The target is 2-amino-4-hydroxy-6-hydroxymethyldihydropteridine diphosphokinase.

Target sequence: MNHSKNATDSHNEDQTNTEPTDAYIALGSNVGDRERLLHEALLLIDRHPAIQVTRISGIYETDPVGYTDQPAFLNMTAALSTTLAPIELLHVLLEFEQQLGRTRDIRWGPRTIDLDLLLMADVQMDEEVLTLPHPRMMERAFVLVPLHEVLSSGHPLQEQVNQIAVRALKDGEEGIALWNTINWPGASAHSAN

Starting minibinder sequence: MLEKILRLLDLIDQFFEAVDNGAPEEVLEELFKQFMKVFKELMEELEAAGGIIDDEETQAEFDKLMERMRDFTRWMRWNMPP

Structure prediction before any mutation:
């Protein structure tokens, strides 16, 4: 009767039809109205019919990359619930980057946003277009510090991410410091989590 | 304005070619410094024009530049920590 449930093949990570999976993304901006662009990105992502933004981190500022006379990055992470496959989600995020970066509004000037896919459930993949977990995430405070705030307690990387993030924040790696927090009411209004 | 946009696109191409060829970090930093200098000059020129680009070719290349800057910024963020 429950033969398929007792099999060790419960590692079905490719549930793209109706069963949502958790995904985690990094968002970053260092040009223009950085915080507003992060918020716009979250709203755009949450409106996609196959994606829900379920949790967000605080916003963290890090030191400028390469040179001190550039604006510092604002960085955050978000947890998503999605029915998209990993490659499909990647393509949607890339399209959102282009949409958010194409501005002709003189008031805002040029602006950039990075949307990087970090994790999808416990998927392991190493393809030319996408490697999951993100191959560099464990090296970078700008990811790990916000990520530990939203990563599910059951995720295989949770303990390692938390340990590294707490140390990175204590030591001020990359100059990381909390910038601000945003209330994210979308999930609390309906699901109550 | 177009000349600066084309120069910036070329500098991004040079930067990623240097990355692919394993160039020393000093070469990458010099290319980045040149990029930022020209970019600041372009932004000043755009501001002086009231933020208006009234030439279709120039506008198309500017849009292309903005797309390429996302790749540039992402690479810098991940690969050149403070």

All structures, and all judgments of whether a substitution strengthens, weakens or preserves binding, are computed rather than measured.

## Trial 1: F32R+R77W

F32R+R77W is a predicted loss for binding, so the starting design remains the reference. Binder residue 32 trades packing on target Tyr67 and Gln70 for a salt bridge with Asp69. Binder Trp77 packs broadly but loses arginine's salt bridge to target Asp116. Either substitution could be responsible.

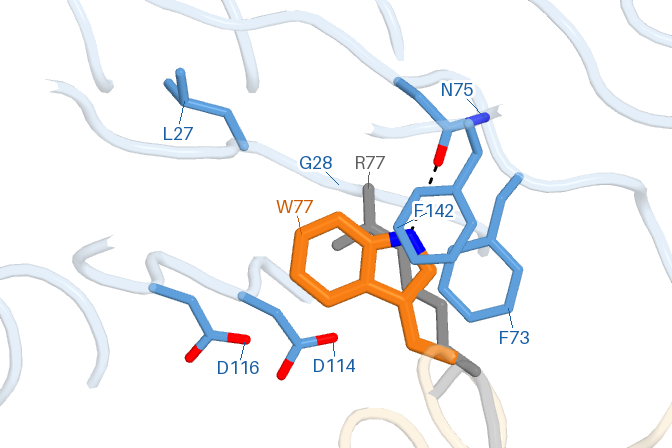
R77W near target Phe73, Asn75, Asp116 and Phe142, with the old side chain gray, the new one orange and target residues blue. Throughout, dashed lines are the polar contacts of just the one model drawn; the description keeps to bonds found in a majority of the models.

## Trial 2: E30M+D63E

E30M+D63E is expected to leave binding about as is, and is not kept. Binder residue 30 makes no lasting target contact in either form. Binder Glu63 loses aspartate's salt bridge to target Arg104, suggesting that the bridge is dispensable or offset by new packing elsewhere.

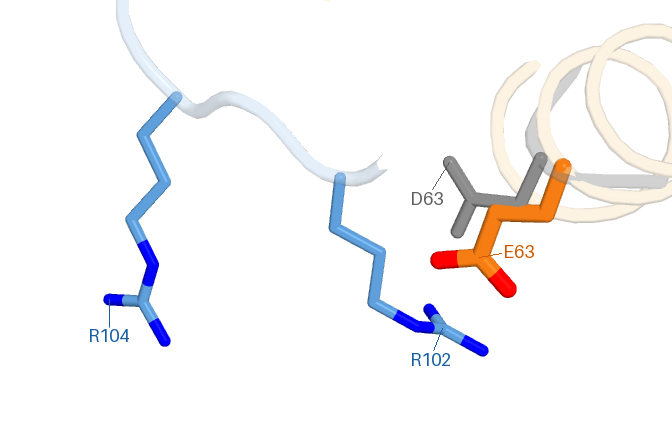
D63E with target Arg102 and Arg104.

## Trial 3: M36Q+R74V

The prediction classes M36Q+R74V as affinity-reducing, and the reference stays. The pair removes binder Met36, which rests on target Gln70, and binder Arg74, which pairs with target Glu97 and Asp116. Lost charge pairing is a plausible cause, but the variant cannot be placed reliably on the target, so its contacts are unknown.

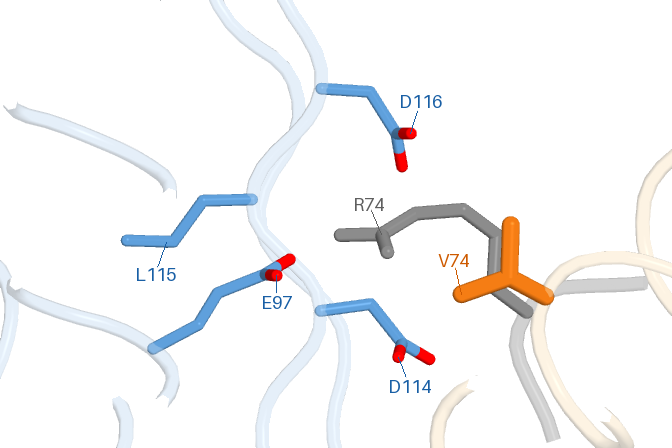
R74V with target Glu97, Asp114 and Asp116.

## Trial 4: M69Y

The predicted affinity with M69Y exceeds that of the reference. Binder Met69, in helix 3, has no steady partner on the target, whereas tyrosine packs against target Val31 and Thr112. The ring probably covers surface that methionine leaves unused. Binder Arg70 also gains a salt bridge to target Glu97. This variant becomes the reference.

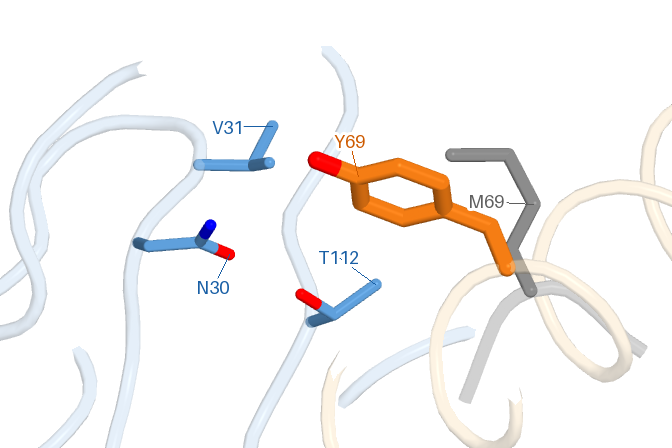
M69Y with target Asn30, Val31 and Thr112.

## Trial 5: E67D+R70D

E67D+R70D, in the binder's helix 3, is predicted to disfavor binding and is dropped. Binder residue 67 only grazes the target either way. Binder Asp70 replaces the salt bridge to target Glu97 with a negative charge near Glu97 and Asp114, making repulsion a likely contributor.

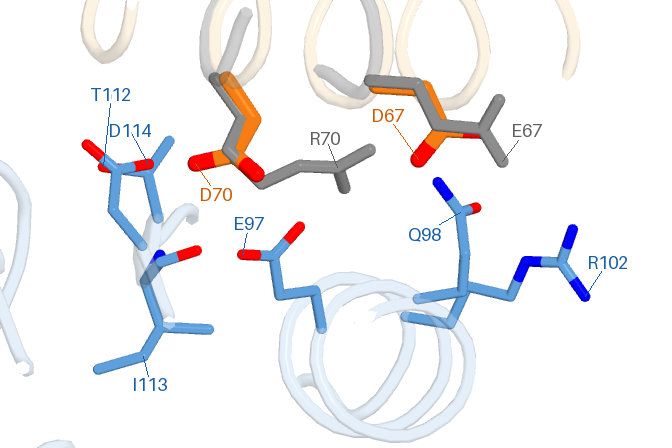
E67D+R70D with target Glu97, Gln98, Arg102 and Asp114.

## Trial 6: E25L+R77F

For E25L+R77F, modelled binding is lower, and the reference holds. Binder residue 25 has no stable target contact before or after. Binder Phe77 still lies against target Phe73 and Phe142 but loses arginine's polar links to Leu27, Asn75, Asp114 and Asp116. A bulky ring may suit this partly polar site poorly.

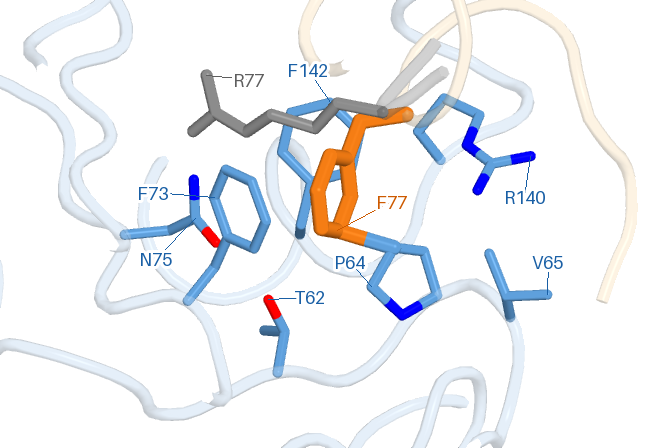
R77F with target Phe73, Asn75 and Phe142.

## Trial 7: R77V+P82I

R77V+P82I makes little difference to predicted binding and is not carried forward. Binder Val77 gives up arginine's salt bridges while packing on target Pro64, Phe73 and Phe142. The binder's last residue, now Ile82, exchanges target Asp63 for Arg140 and keeps Glu174. Arginine thus seems replaceable at binder position 77, though the second substitution may compensate.

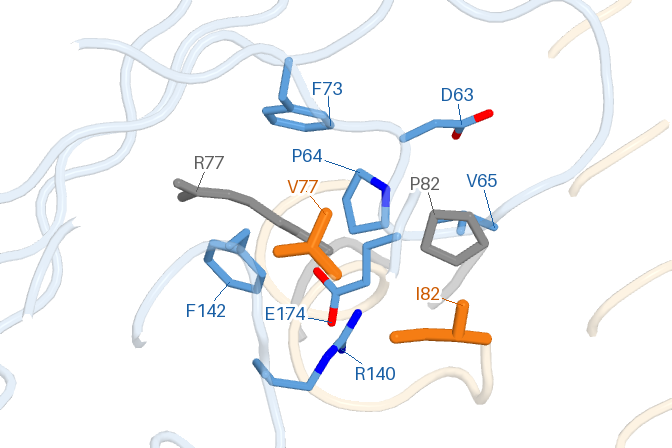
R77V+P82I with target Pro64, Phe73, Arg140, Phe142 and Glu174.

## Trial 8: R70M

R70M is expected to weaken binding, so the binder keeps Arg70. Methionine still touches target Glu97 but cannot form the salt bridge, and its other contact moves from target Ile113 to Thr112. Because this substitution stands alone, it suggests that a long side chain is not enough without the positive charge.

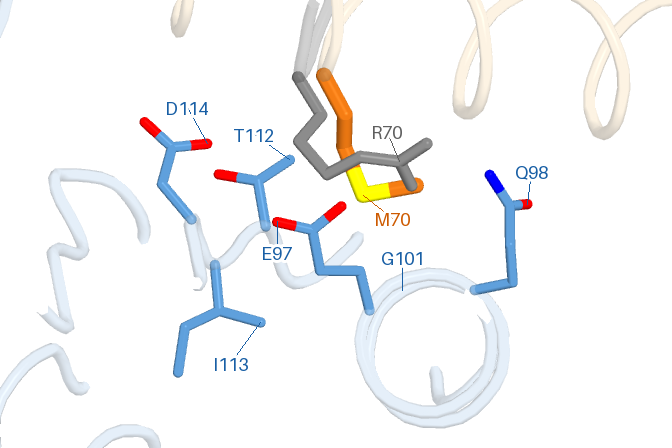
R70M with target Glu97, Thr112 and Ile113.

## Trial 9: G51Y+R77Q

G51Y+R77Q is computed to be affinity-enhancing. In a binder loop, Tyr51 reaches target Gly109 and Pro110, where glycine had no steady contact. Binder Gln77 loses the salt bridges but retains packing on target Phe73 and Phe142 and the hydrogen bond to Asn75, while binder Arg74 picks up target Asp114. Neither substitution can be credited alone, and both enter the reference.

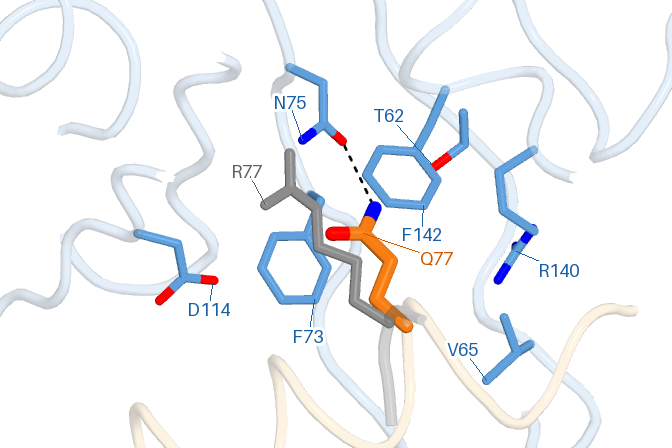
R77Q with target Phe73, Asn75, Asp114 and Phe142.

## Trial 10: Y69I+Q77M

The modelled affinity with Y69I+Q77M falls far below that of the reference, which stays. Binder Ile69 loses tyrosine's packing on target Val31 and only brushes Thr112. Binder Met77 keeps its aromatic neighbors but lacks the hydrogen bond to target Asn75. Both losses may contribute.

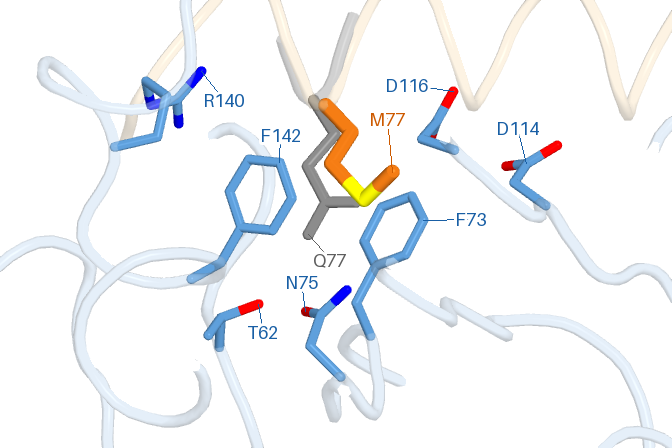
Q77M with target Phe73, Asn75 and Phe142.

## Trial 11: G50D+R70I

G50D+R70I strongly disfavors binding in the prediction and is set aside. Binder loop residue 50 loses only a glancing contact with target Ile106. Binder Ile70 keeps target Thr112 but loses Ile113 and the Glu97 salt bridge. That fits the R70M result, although replacing a flexible loop glycine may carry its own cost.

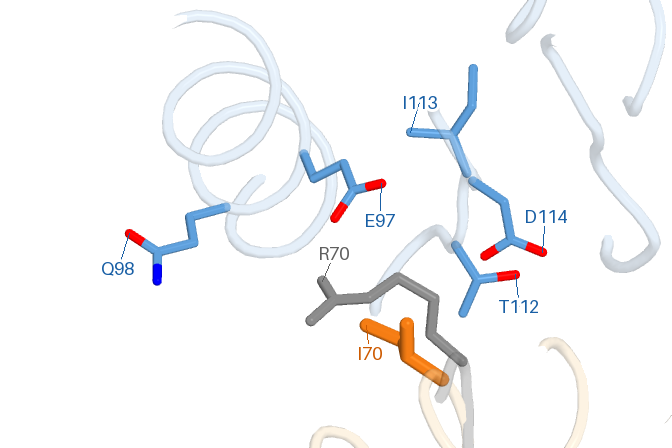
R70I with target Glu97, Thr112 and Ile113.

## Trial 12: F32L

For F32L, predicted binding is about steady, and the reference keeps Phe32. In binder helix 2, phenylalanine lies against target Tyr67 and Gln70, while leucine lies against Gly66 and Tyr67. A smaller hydrophobic side chain appears to serve this target loop about equally well.

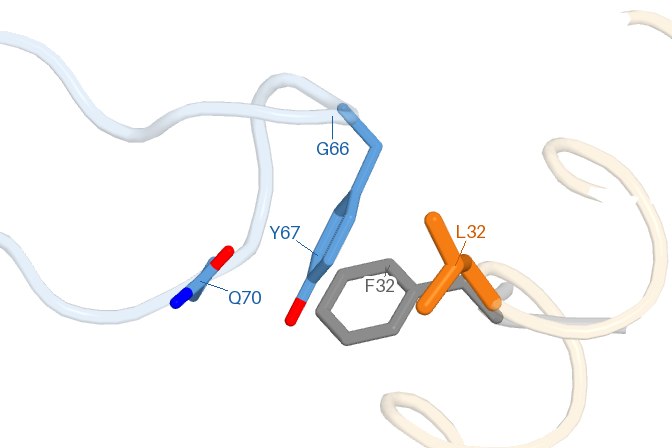
F32L with target Gly66, Tyr67 and Gln70.

## Trial 13: R70L+R74E

R70L+R74E is a large predicted loss for binding and is discarded. The salt bridges from both binder arginines disappear, and binder Glu74 brings a negative charge close to target Asp114 and Asp116. The binder also shifts on the target. Packing by binder Leu70 apparently cannot make up for mismatched charge at this acidic patch.

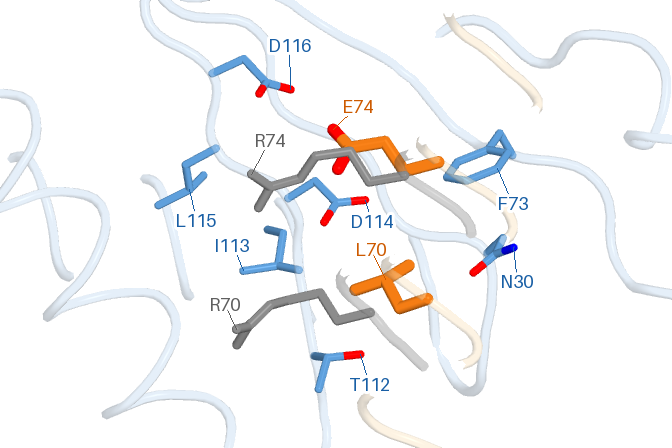
R70L+R74E with target Phe73, Thr112, Asp114 and Asp116.

## Trial 14: R70S+Q77W

R70S+Q77W is expected to weaken binding greatly, leaving the reference in place. Binder Ser70 hydrogen-bonds to target Asp114 and the Ile113 backbone but loses Glu97. Binder Trp77 spreads onto target Thr62 through Val65 and gives up the Asn75 hydrogen bond. The added contacts seem to be worth less than those they replace.

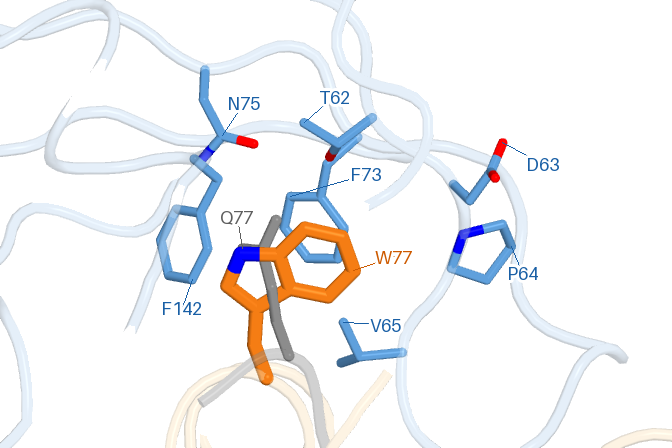
Q77W with target Thr62 through Val65, Phe73, Asn75 and Phe142.

## Trial 15: D63E

D63E alone is computed to be roughly affinity-neutral and is not adopted. The longer acid keeps the salt bridge to target Arg104 this time, but drops the hydrogen bond to Thr103. Together with trial 2, this suggests that binder position 63 accepts either acid.

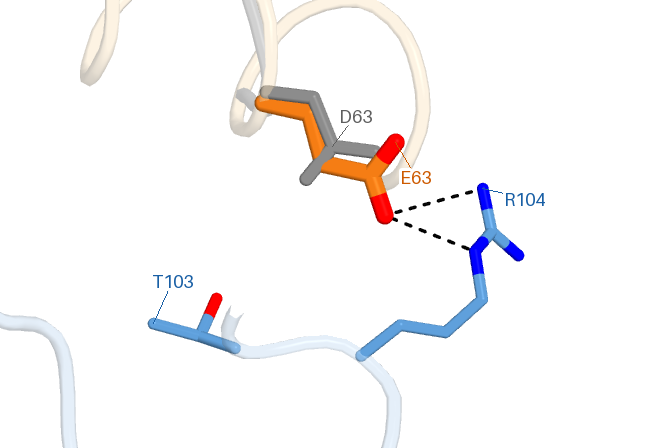
D63E with target Thr103 and Arg104.

## Trial 16: Y69L+N79D

The predicted affinity with Y69L+N79D trails the reference by a wide margin, so neither substitution is kept. Binder Leu69 contacts target Thr112 instead of Val31, and binder Arg70 loses its bridge to target Glu97. Binder Asp79 turns a hydrogen bond with target Arg136 into a salt bridge. That looks favorable, so the missing tyrosine is the likelier cause, though it is not isolated.

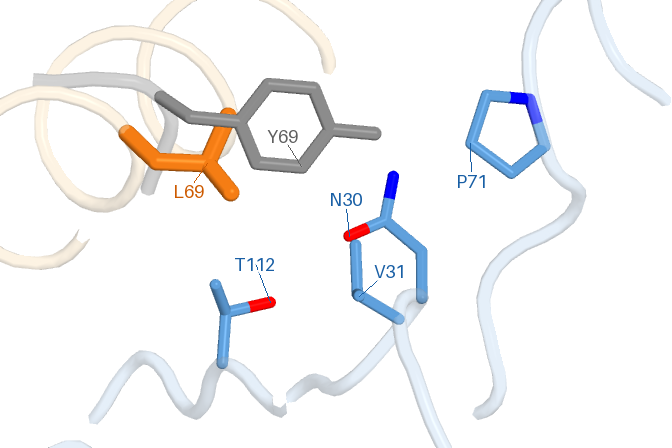
Y69L with target Asn30, Val31 and Thr112.

## Trial 17: W78E

W78E, within the binding region, is predicted to disfavor binding strongly, and the reference is unchanged. Binder Trp78 hydrogen-bonds to target Asp116 and nestles among Leu118, His134, Arg136, Met137, Arg140, Phe142 and Val143. Glutamate gains a salt bridge to target Arg136 but forfeits that packing and sits near the like-charged Asp116. An underfilled pocket and repulsion probably both count.

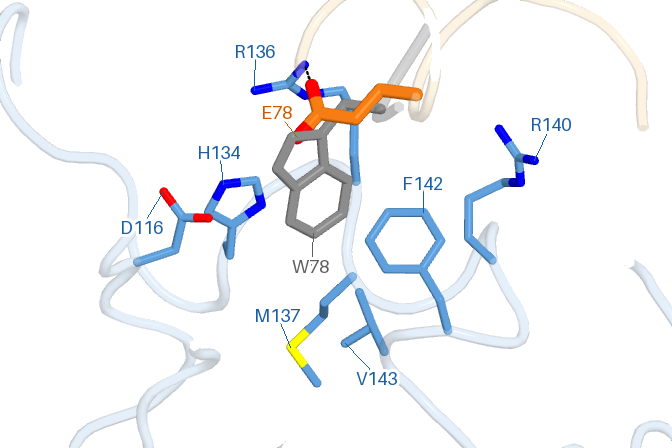
W78E with target Asp116, His134, Arg136, Met137 and Phe142.

## Trial 18: M36F+M76Q

For M36F+M76Q, computed binding is higher, and the pair joins the reference. Binder Phe36 extends methionine's contact with target Asp69 to Gln70 and Pro71. Binder Gln76 leaves target Tyr67 to pack on Val65 and hydrogen-bond to Gln70. Together they appear to fit this target loop better, although their separate shares are unknown.

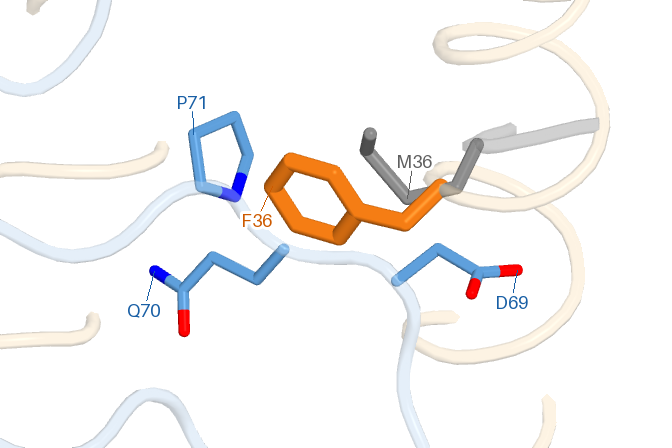
M36F with target Asp69, Gln70 and Pro71.

## The final design and what the target favors

The best design carries M36F+G51Y+M69Y+M76Q+R77Q. It is predicted to bind far better than the start, with a confidently modelled interface.

Final sequence: MLEKILRLLDLIDQFFEAVDNGAPEEVLEELFKQFFKVFKELMEELEAAGYIIDDEETQAEFDKLMERYRDFTRWQQWNMPP

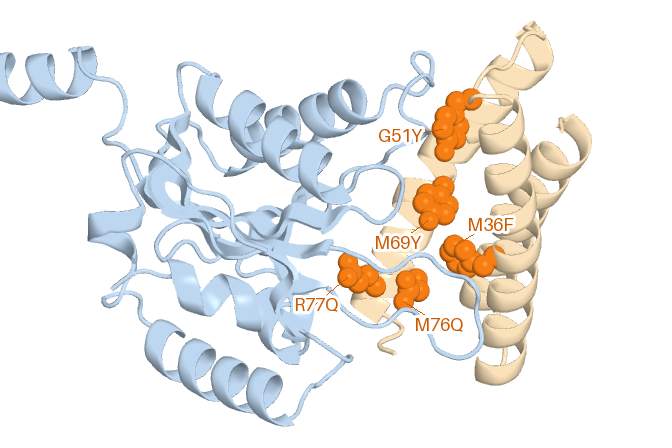
The final complex, with the target pale blue, the binder pale orange and side chains that differ from the start as orange spheres.

The predictions favor an interface carried by binder helix 3. Its Trp78 fills the pocket around target Met137 and Phe142, its Arg70 and Arg74 meet the acidic patch of target Glu97, Asp114 and Asp116, and its Tyr69 covers target Val31. At binder position 77, glutamine or arginine combines packing with a hydrogen bond to target Asn75, though valine is tolerated in one pairing.

Against the target's loops, the predictions favor aromatic residues at binder positions 36 and 51 and glutamine at 76, each supported only as part of a pair. Binder position 32 accepts phenylalanine or leucine, and 63 accepts either acid.

On the binder, the predictions argue against acids at 70, 74 or 78 and against neutral replacements for Arg70. Variants with an aliphatic residue in place of Tyr69 or an aromatic ring at 77 also fare poorly, though each carries a second substitution.